The target is a Sel1 repeat protein from Nitrospira, possibly a single domain of it.

Target sequence: MPPPAPPQEYASVAKHAVESPAPSSNPDIRLAEQGDAFAQYRLGRFYAKQDGLEAPESVHWYRKAFDGLRRLAEDGNGEAMHVLGVMYAFGRGVPKDKDQARRWLTQATEHEVTAARHVLVSLGNRPTATVVRDPQAFASH

Starting binder sequence: SDEEIAERAERLARAVAEGTLTPAEREEVAAFMDEFRRFTARLYRALVEGRSFASLSPRLRERFHELDSFEDLLLDYLRQ

Folding the sequences together gives this model.
């Protein structure tokens, strides 16, 4: 079963890195080119979903995103901690690593990114056996 | 609505992660998955069409990466 074809608009814009560095009309691609790590992650994810796990574009953007997300997470950015944890949990741009995933997802929950707890619990790590925190009712938003 | 889809996805993904799905929720995950994948596809289409990530509602922007992880959790569950 072949993967679905990428959207035509995105496919044509996605080739801008091969062509001259003309300005991209897609603001998210422009942000990624300017170094925004979350935009880079979204592009890596988009290419992975469209073209498969090892697509060159996915690998390229995930690698850039990883570096930037690590810096943001080390600087206290909870959403970056969440995304890094997810990258390790599911092997997005890095090999799966449950210990690293647990580390970053735990820190993300401590920084009020409560949805990170869902992925953390799914890993089957401690404190999964004892974590019955009321915020599991998504009261933290 | 988009918010209703997002909230259902979070509820189901949480139950999947915790292993607390009821029999009714197991059926709900299977029935919901097509709708949720179409929803996430719409979010990615908005980005591709040149609408910036900033043009999503503030609530969806804040939750975009969470929603993507919920998709993975639900898909992993269904592949079991």
């Amino acid at each position: 079963m072949p993967p679905p074809a990428p959207p035509q608009e995105y496919a044509s814009v996605a080739k801008h890195a091969v062509e001259s560095p003309a300005p991209s009309s897609n603001p998210d691609i422009r942000l990624a080119e300017q170094g925004d790590a979350f935009a880079q992650y979204r592009l890596g994810r988009f290419y992975a979903k469209q073209d498969g796990l090892e697509a060159p574009e996915s690998v390229h953007w995930y690698r850039k995103a990883f570096d930037g997300l690590r810096r943001l997470a080390e600087d206290g950015n909870g959403e970056a901690m969440h995304v890094l944890g997810v990258m390790y949990a599911f092997g997005r741009g890095v090999p799966k690593d449950k210990d690293q995933a647990r580390r970053w997802l735990t820190q993300a929950t401590e920084h009020e990114v409560t949805a990170a707890r869902h992925v953390l619990v799914s890993l089957g790590n401690r404190p999964t056996a004892t974590v019955v925190r009321d915020p599991q009712a998504f009261a933290s938003h | 609505s988009d918010e209703e889809i997002a909230e259902r996805a979070e509820r189901l993904a949480r139950a999947v992660a915790e292993g607390t799905l009821t029999p009714a929720e197991r059926e709900e995950v299977a029935a919901f998955m097509d709708e949720f994948r179409r929803f996430t596809a719409r979010l990615y289409r908005a980005l591709v069409e040149g609408r910036s990530f900033a043009s999503l509602s503030p609530r969806l922007r804040e939750r975009f990466h969470e929603l993507d992880s919920f998709e993975d959790l639900l898909l992993d569950y269904l592949r079991q």

All structures and outcomes below are computed by a structural model, so they are plausible but untested by experiment.

## Variant 1: V48G + F64Y

With V48G + F64Y, predicted binding is weaker than for the starting minibinder, which stays the parent. In binder helix 2, Val48 rests against target Phe46 and makes a backbone hydrogen bond to Asn26; glycine only grazes target Pro27, in a different pose. In helix 3, tyrosine keeps Phe64's contact with target Arg42. Lost valine packing is a plausible cause, but the two changes cannot be separated.

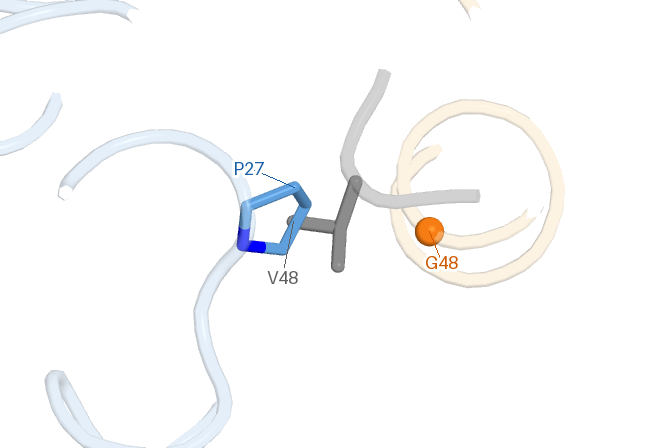
V48G near target Pro27, with the old side chain in gray, the new residue in orange and the target in blue. In every panel, a dashed line is a polar contact in that particular model; a bond that most other predictions lack is treated as absent in the text.

## Variant 2: E71A

E71A is far inferior to the parent by the score. Glu71, in binder helix 3, forms a salt bridge with target Lys49. Alanine cannot, and the model finds no reliable placement for the binder, suggesting that this charge pair helps anchor it.

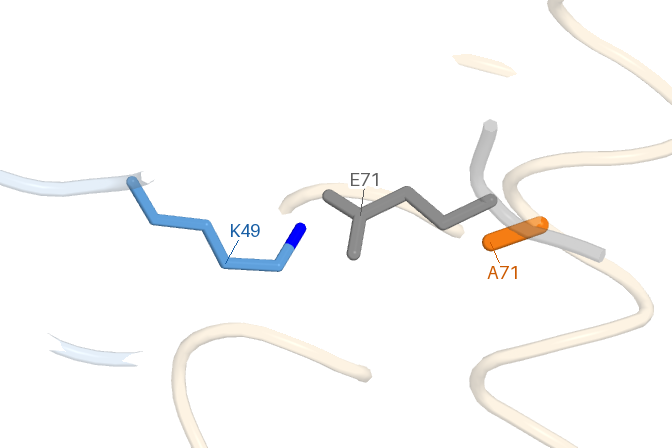
E71A and target Lys49.

## Variant 3: H65E

H65E leaves predicted binding about the same, and the parent is kept. His65, in binder helix 3, lies against target Phe38 and Val83, whereas glutamate only brushes His82 and Val83. The binder shifts and loses some packing, but its Asp68 gains a salt bridge to target Lys49 and its Ala17 a backbone hydrogen bond to target Asn125. Gains and losses may cancel.

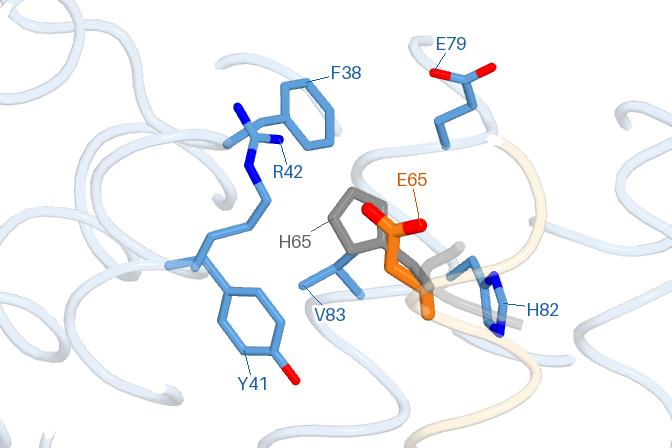
H65E among target Phe38, Glu79, His82 and Val83.

## Variant 4: Y44W

Predicted binding is weaker with Y44W. Tyr44, in binder helix 2, sits against target Arg45, Phe46 and Lys49. Tryptophan trades Phe46 for Arg42, and the pose shifts, costing contacts at binder Arg14, Phe64 and His65. The larger ring seems to fit only by disturbing the rest of the interface.

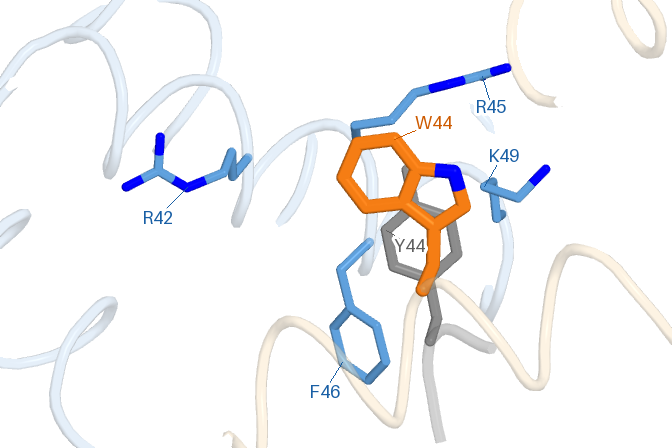
Y44W with target Arg42, Arg45, Phe46 and Lys49.

## Variant 5: L47R

L47R is level with the parent by the score and is not carried forward. Leu47, in binder helix 2, makes only glancing contacts. Arginine forms a salt bridge with target Asp28 but also lies against the positive target Arg42, so repulsion may offset the attraction.

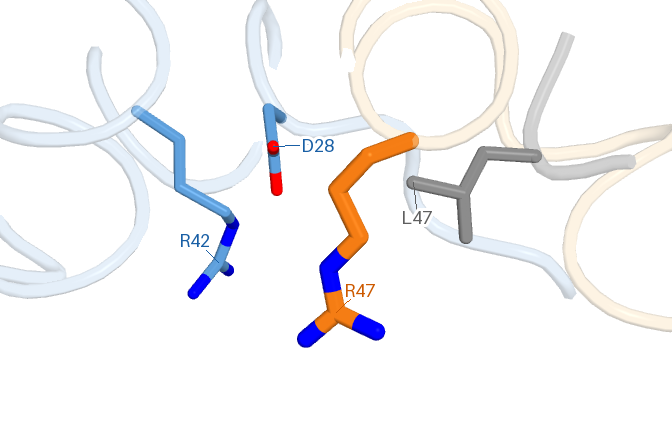
L47R with target Asp28 and Arg42.

## Variant 6: E66P + E71D

E66P + E71D makes predicted binding much weaker. In the parent's helix 3, Glu66 touches target Ala115 and Glu71 pairs with target Lys49; the variant has no dependable pose. Proline can disrupt a helix, and the shorter aspartate may not reach the lysine. Either could be responsible.

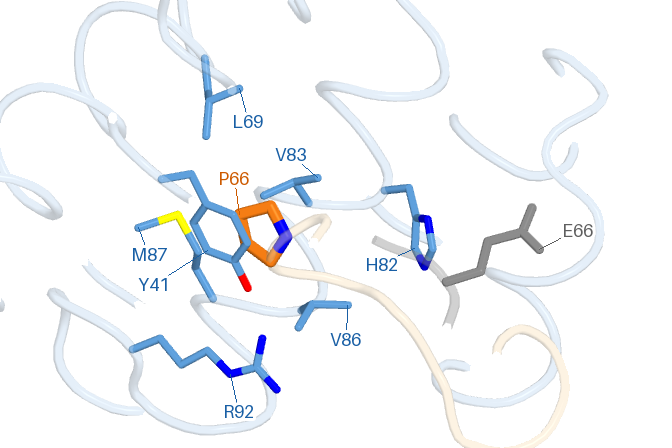
E66P laid onto the parent's pose, with target Tyr41, His82, Val83 and Val86.

## Variant 7: A17R

By the score, A17R is inferior. Ala17, in binder helix 1, fits against target His118 and Ser122. With arginine the model cannot place the binder confidently, perhaps because a long, charged side chain has no room there.

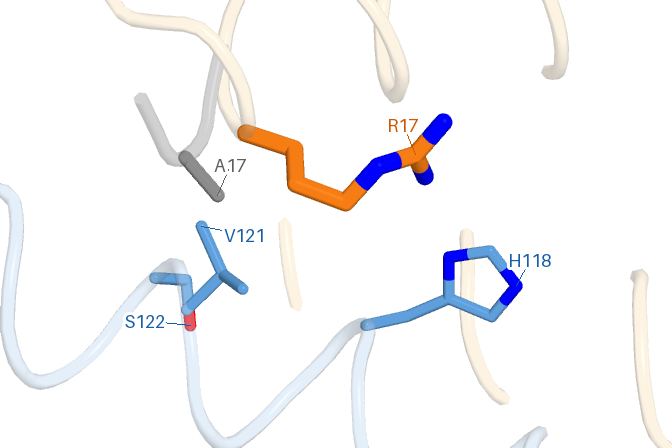
A17R near target His118, Val121 and Ser122.

## Variant 8: Y44E

Y44E gives much stronger predicted binding and becomes the parent. Glutamate gives up the tyrosine's packing on target Arg45 and Phe46, but stays against Lys49 and forms a salt bridge with it. The gain comes even though the pose shifts and binder Asp68 loses its bridge to target Arg92. This basic patch apparently suits a complementary charge better than either aromatic ring.

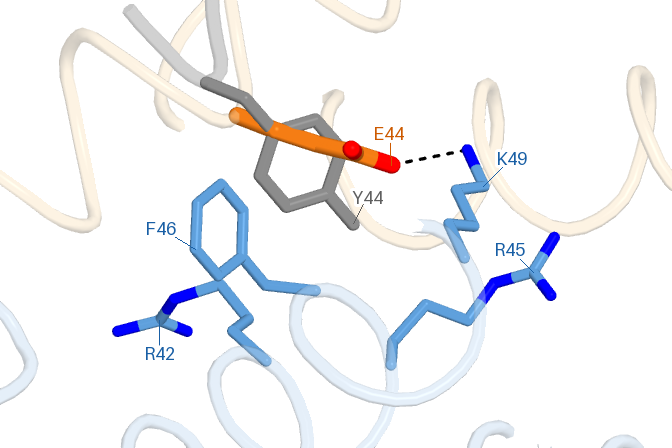
Y44E with target Arg42, Arg45, Phe46 and Lys49.

## Variant 9: E44D + S69Y

E44D + S69Y is far inferior to the new parent by the score. Aspartate at binder position 44 loses the bridge to target Lys49 and lies near the like-charged target Asp28. In binder helix 3, Ser69 only skims the target, while tyrosine presses on target Phe90 and Val119 and hydrogen bonds to Ser122. The binder shifts, with several contacts exchanged, and this pair alone cannot show which change does the harm.

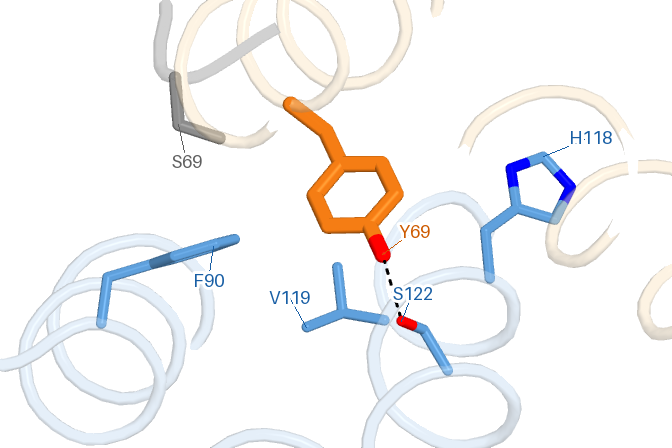
S69Y with target Phe90, His118, Val119 and Ser122.

## Variant 10: E10H + V48Y

With E10H + V48Y, predicted binding is much weaker. In binder helix 1, histidine hydrogen bonds to target His118, which Glu10 hardly reaches. At binder position 48, tyrosine keeps contact with target Phe46 and bonds to the Arg42 backbone, but loses valine's packing on Leu43 and its backbone bond to Asp28. The ring may be too bulky, though neither change is tested alone.

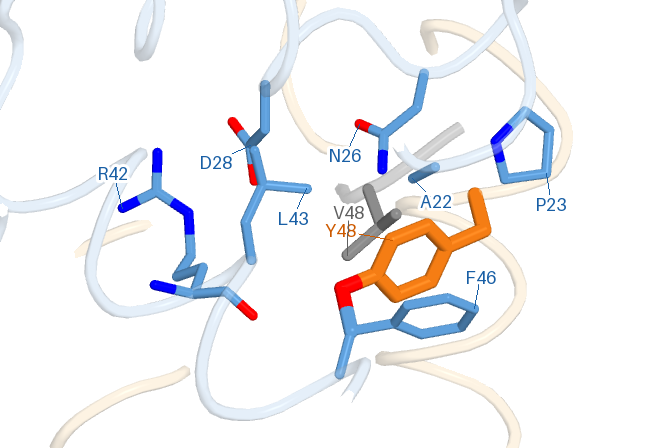
V48Y among target Asn26, Asp28, Arg42, Leu43 and Phe46.

## Variant 11: S69Y

S69Y alone also leaves predicted binding much weaker. Where serine skims target His82, Val86 and Val119, tyrosine contacts Phe90, His118, Val119 and Ser122, but the binder adopts a different pose. The ring probably cannot fit the parent's arrangement, so its extra contacts bring no net benefit. This could account for variant 9, leaving the effect of E44D unknown.

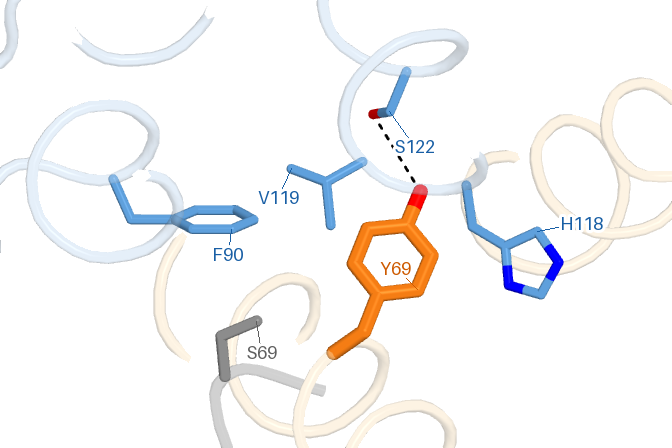
S69Y as a single change, with target Phe90, His118, Val119 and Ser122.

## Variant 12: A17V + L47I

The score places A17V + L47I far below the parent. Binder Ala17 contacts target His118, Ser122 and Asn125, whereas valine rests on Val121 instead. Isoleucine loses binder Leu47's backbone hydrogen bond with target Asp28, and the neighbouring Val48 comes away from target Leu43 and Phe46. Both new side chains branch close to the backbone, which helices tolerate less well, so either may contribute.

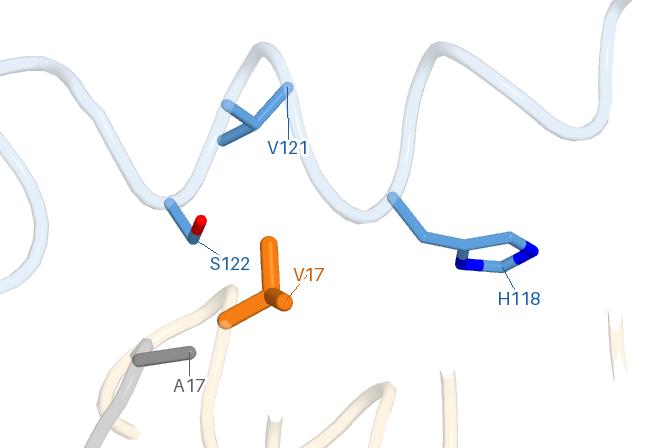
A17V near target His118, Val121 and Ser122.

## Variant 13: A54E

Predicted binding is much weaker for A54E. Position 54 lies in a binder loop, and neither alanine nor glutamate holds a consistent contact with the target. The pose is different, but the contacts do not explain the result.

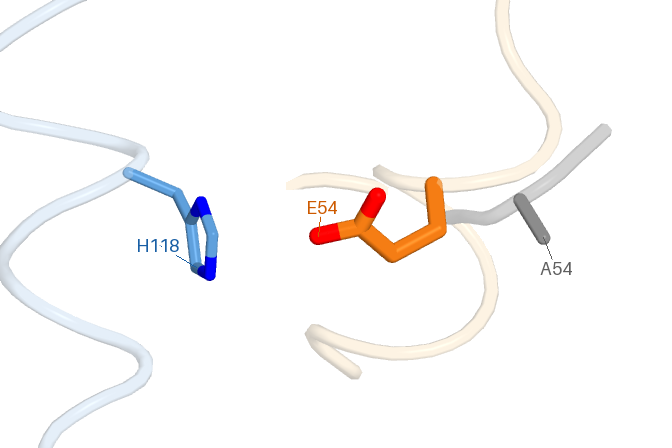
A54E, with target His118 shown.

## Variant 14: R14K + D72E

R14K + D72E is superior by the score and becomes the parent. In binder helix 1, lysine lies against target His118 as arginine did. In helix 3, glutamate keeps aspartate's salt bridges to target Arg45 and Arg92 and its packing on Phe90. The pose shifts, bringing binder Glu66 against target His118 and taking binder Val48 off target Leu43. Altered side-chain lengths may improve the fit, but neither change can be credited alone.

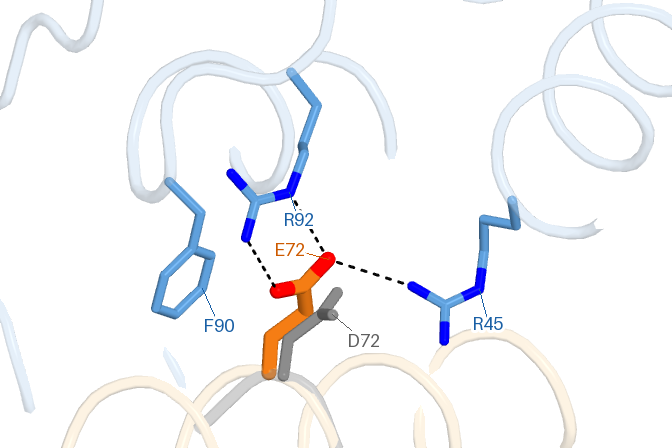
D72E with target Arg45, Phe90 and Arg92.

## Variant 15: L47I

L47I on its own makes predicted binding much weaker. Both leucine and isoleucine merely graze target Arg42, so the effect is probably indirect. The binder shifts and gains some packing, but loses Thr40's hydrogen bond to target Lys49, Arg61's salt bridge to target Glu79 and Phe53's contact with target Arg42. Since arginine was tolerated here in an earlier parent, branching near the backbone is a likelier problem than size.

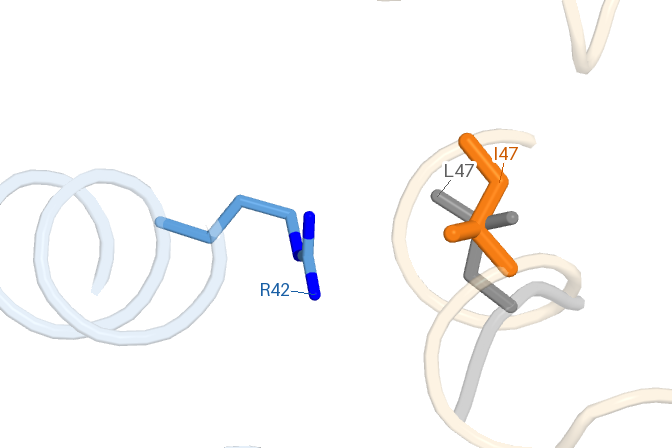
L47I beside target Arg42.

## Variant 16: H65L

Predicted binding is stronger with H65L, which becomes the parent. Binder His65 contacts target Phe38, Glu79 and Val83, with a hydrogen bond to Glu79; leucine rests on Glu79 and His82. As the pose shifts, binder Glu44 gains a salt bridge to target Arg45, and binder Val48 and Glu49 meet target Arg42 and Pro27, respectively, although binder Glu66 leaves target His118. Histidine seems dispensable, as variant 3 also suggests, and leucine's benefit may come from reseating the binder.

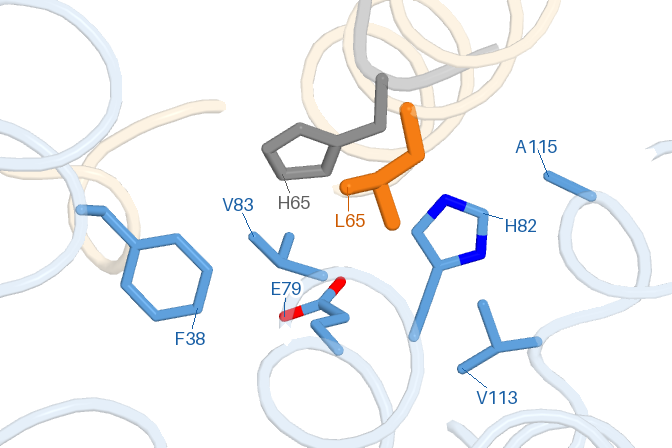
H65L among target Phe38, Glu79, His82 and Val83.

## Variant 17: F53D

F53D is far inferior by the score, so the parent stands. Phe53, in a binder loop, packs against target Phe38 and Glu79, while aspartate finds no lasting partner and the pose shifts. Losing the aromatic contact is a likely cause, and an acid is also a poor match for target Glu79.

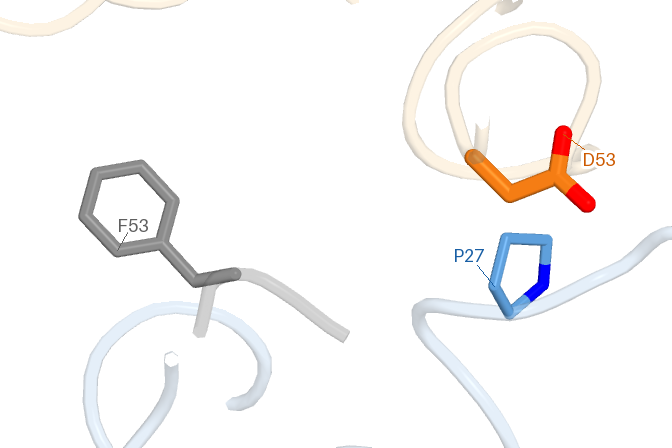
F53D, with target Pro27 shown.

## What this target favors

The best design is variant 16, which carries R14K + Y44E + H65L + D72E. Its modelled interface is confident, and its predicted binding is much stronger than that of the starting binder.

Final binder sequence: SDEEIAERAERLAKAVAEGTLTPAEREEVAAFMDEFRRFTARLERALVEGRSFASLSPRLRERFLELDSFEELLLDYLRQ

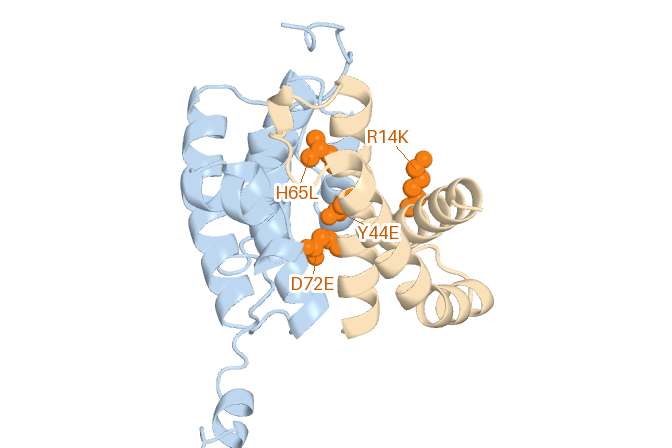
The final complex, with the target in pale blue, the binder in pale orange and the changed side chains as orange spheres.

Above all, the predictions favor acidic side chains facing the target's basic residues. Binder Glu44, Asp68 and Glu71 pair with target Arg45, and Glu71 also with Lys49, while binder Glu72 and Asp76 pair with target Arg92 and Lys96, respectively. Single changes support glutamate most directly at positions 44 and 71. One bridge runs the other way, from binder Arg61 to target Glu79.

Around these charges, the predictions favor closely fitted packing. The binder's aromatic Phe53 meets target Phe38, Leu65 meets target Glu79 and His82, and Val48 and Phe64 meet target Arg42. Binder Leu73 covers target Phe90 and His118, with Lys14 and Phe70 also against His118. Small residues appear to suit binder positions 17 and 69.

The predictions argue against aromatic rings at binder position 44, alanine at 71, arginine at 17, tyrosine at 69, isoleucine at 47, and the loop acids Asp53 and Glu54. Glycine or tyrosine at 48 and proline at 66 are suspect too, though they appear only in paired changes. A new contact is favored only when the rest of the interface can accommodate it.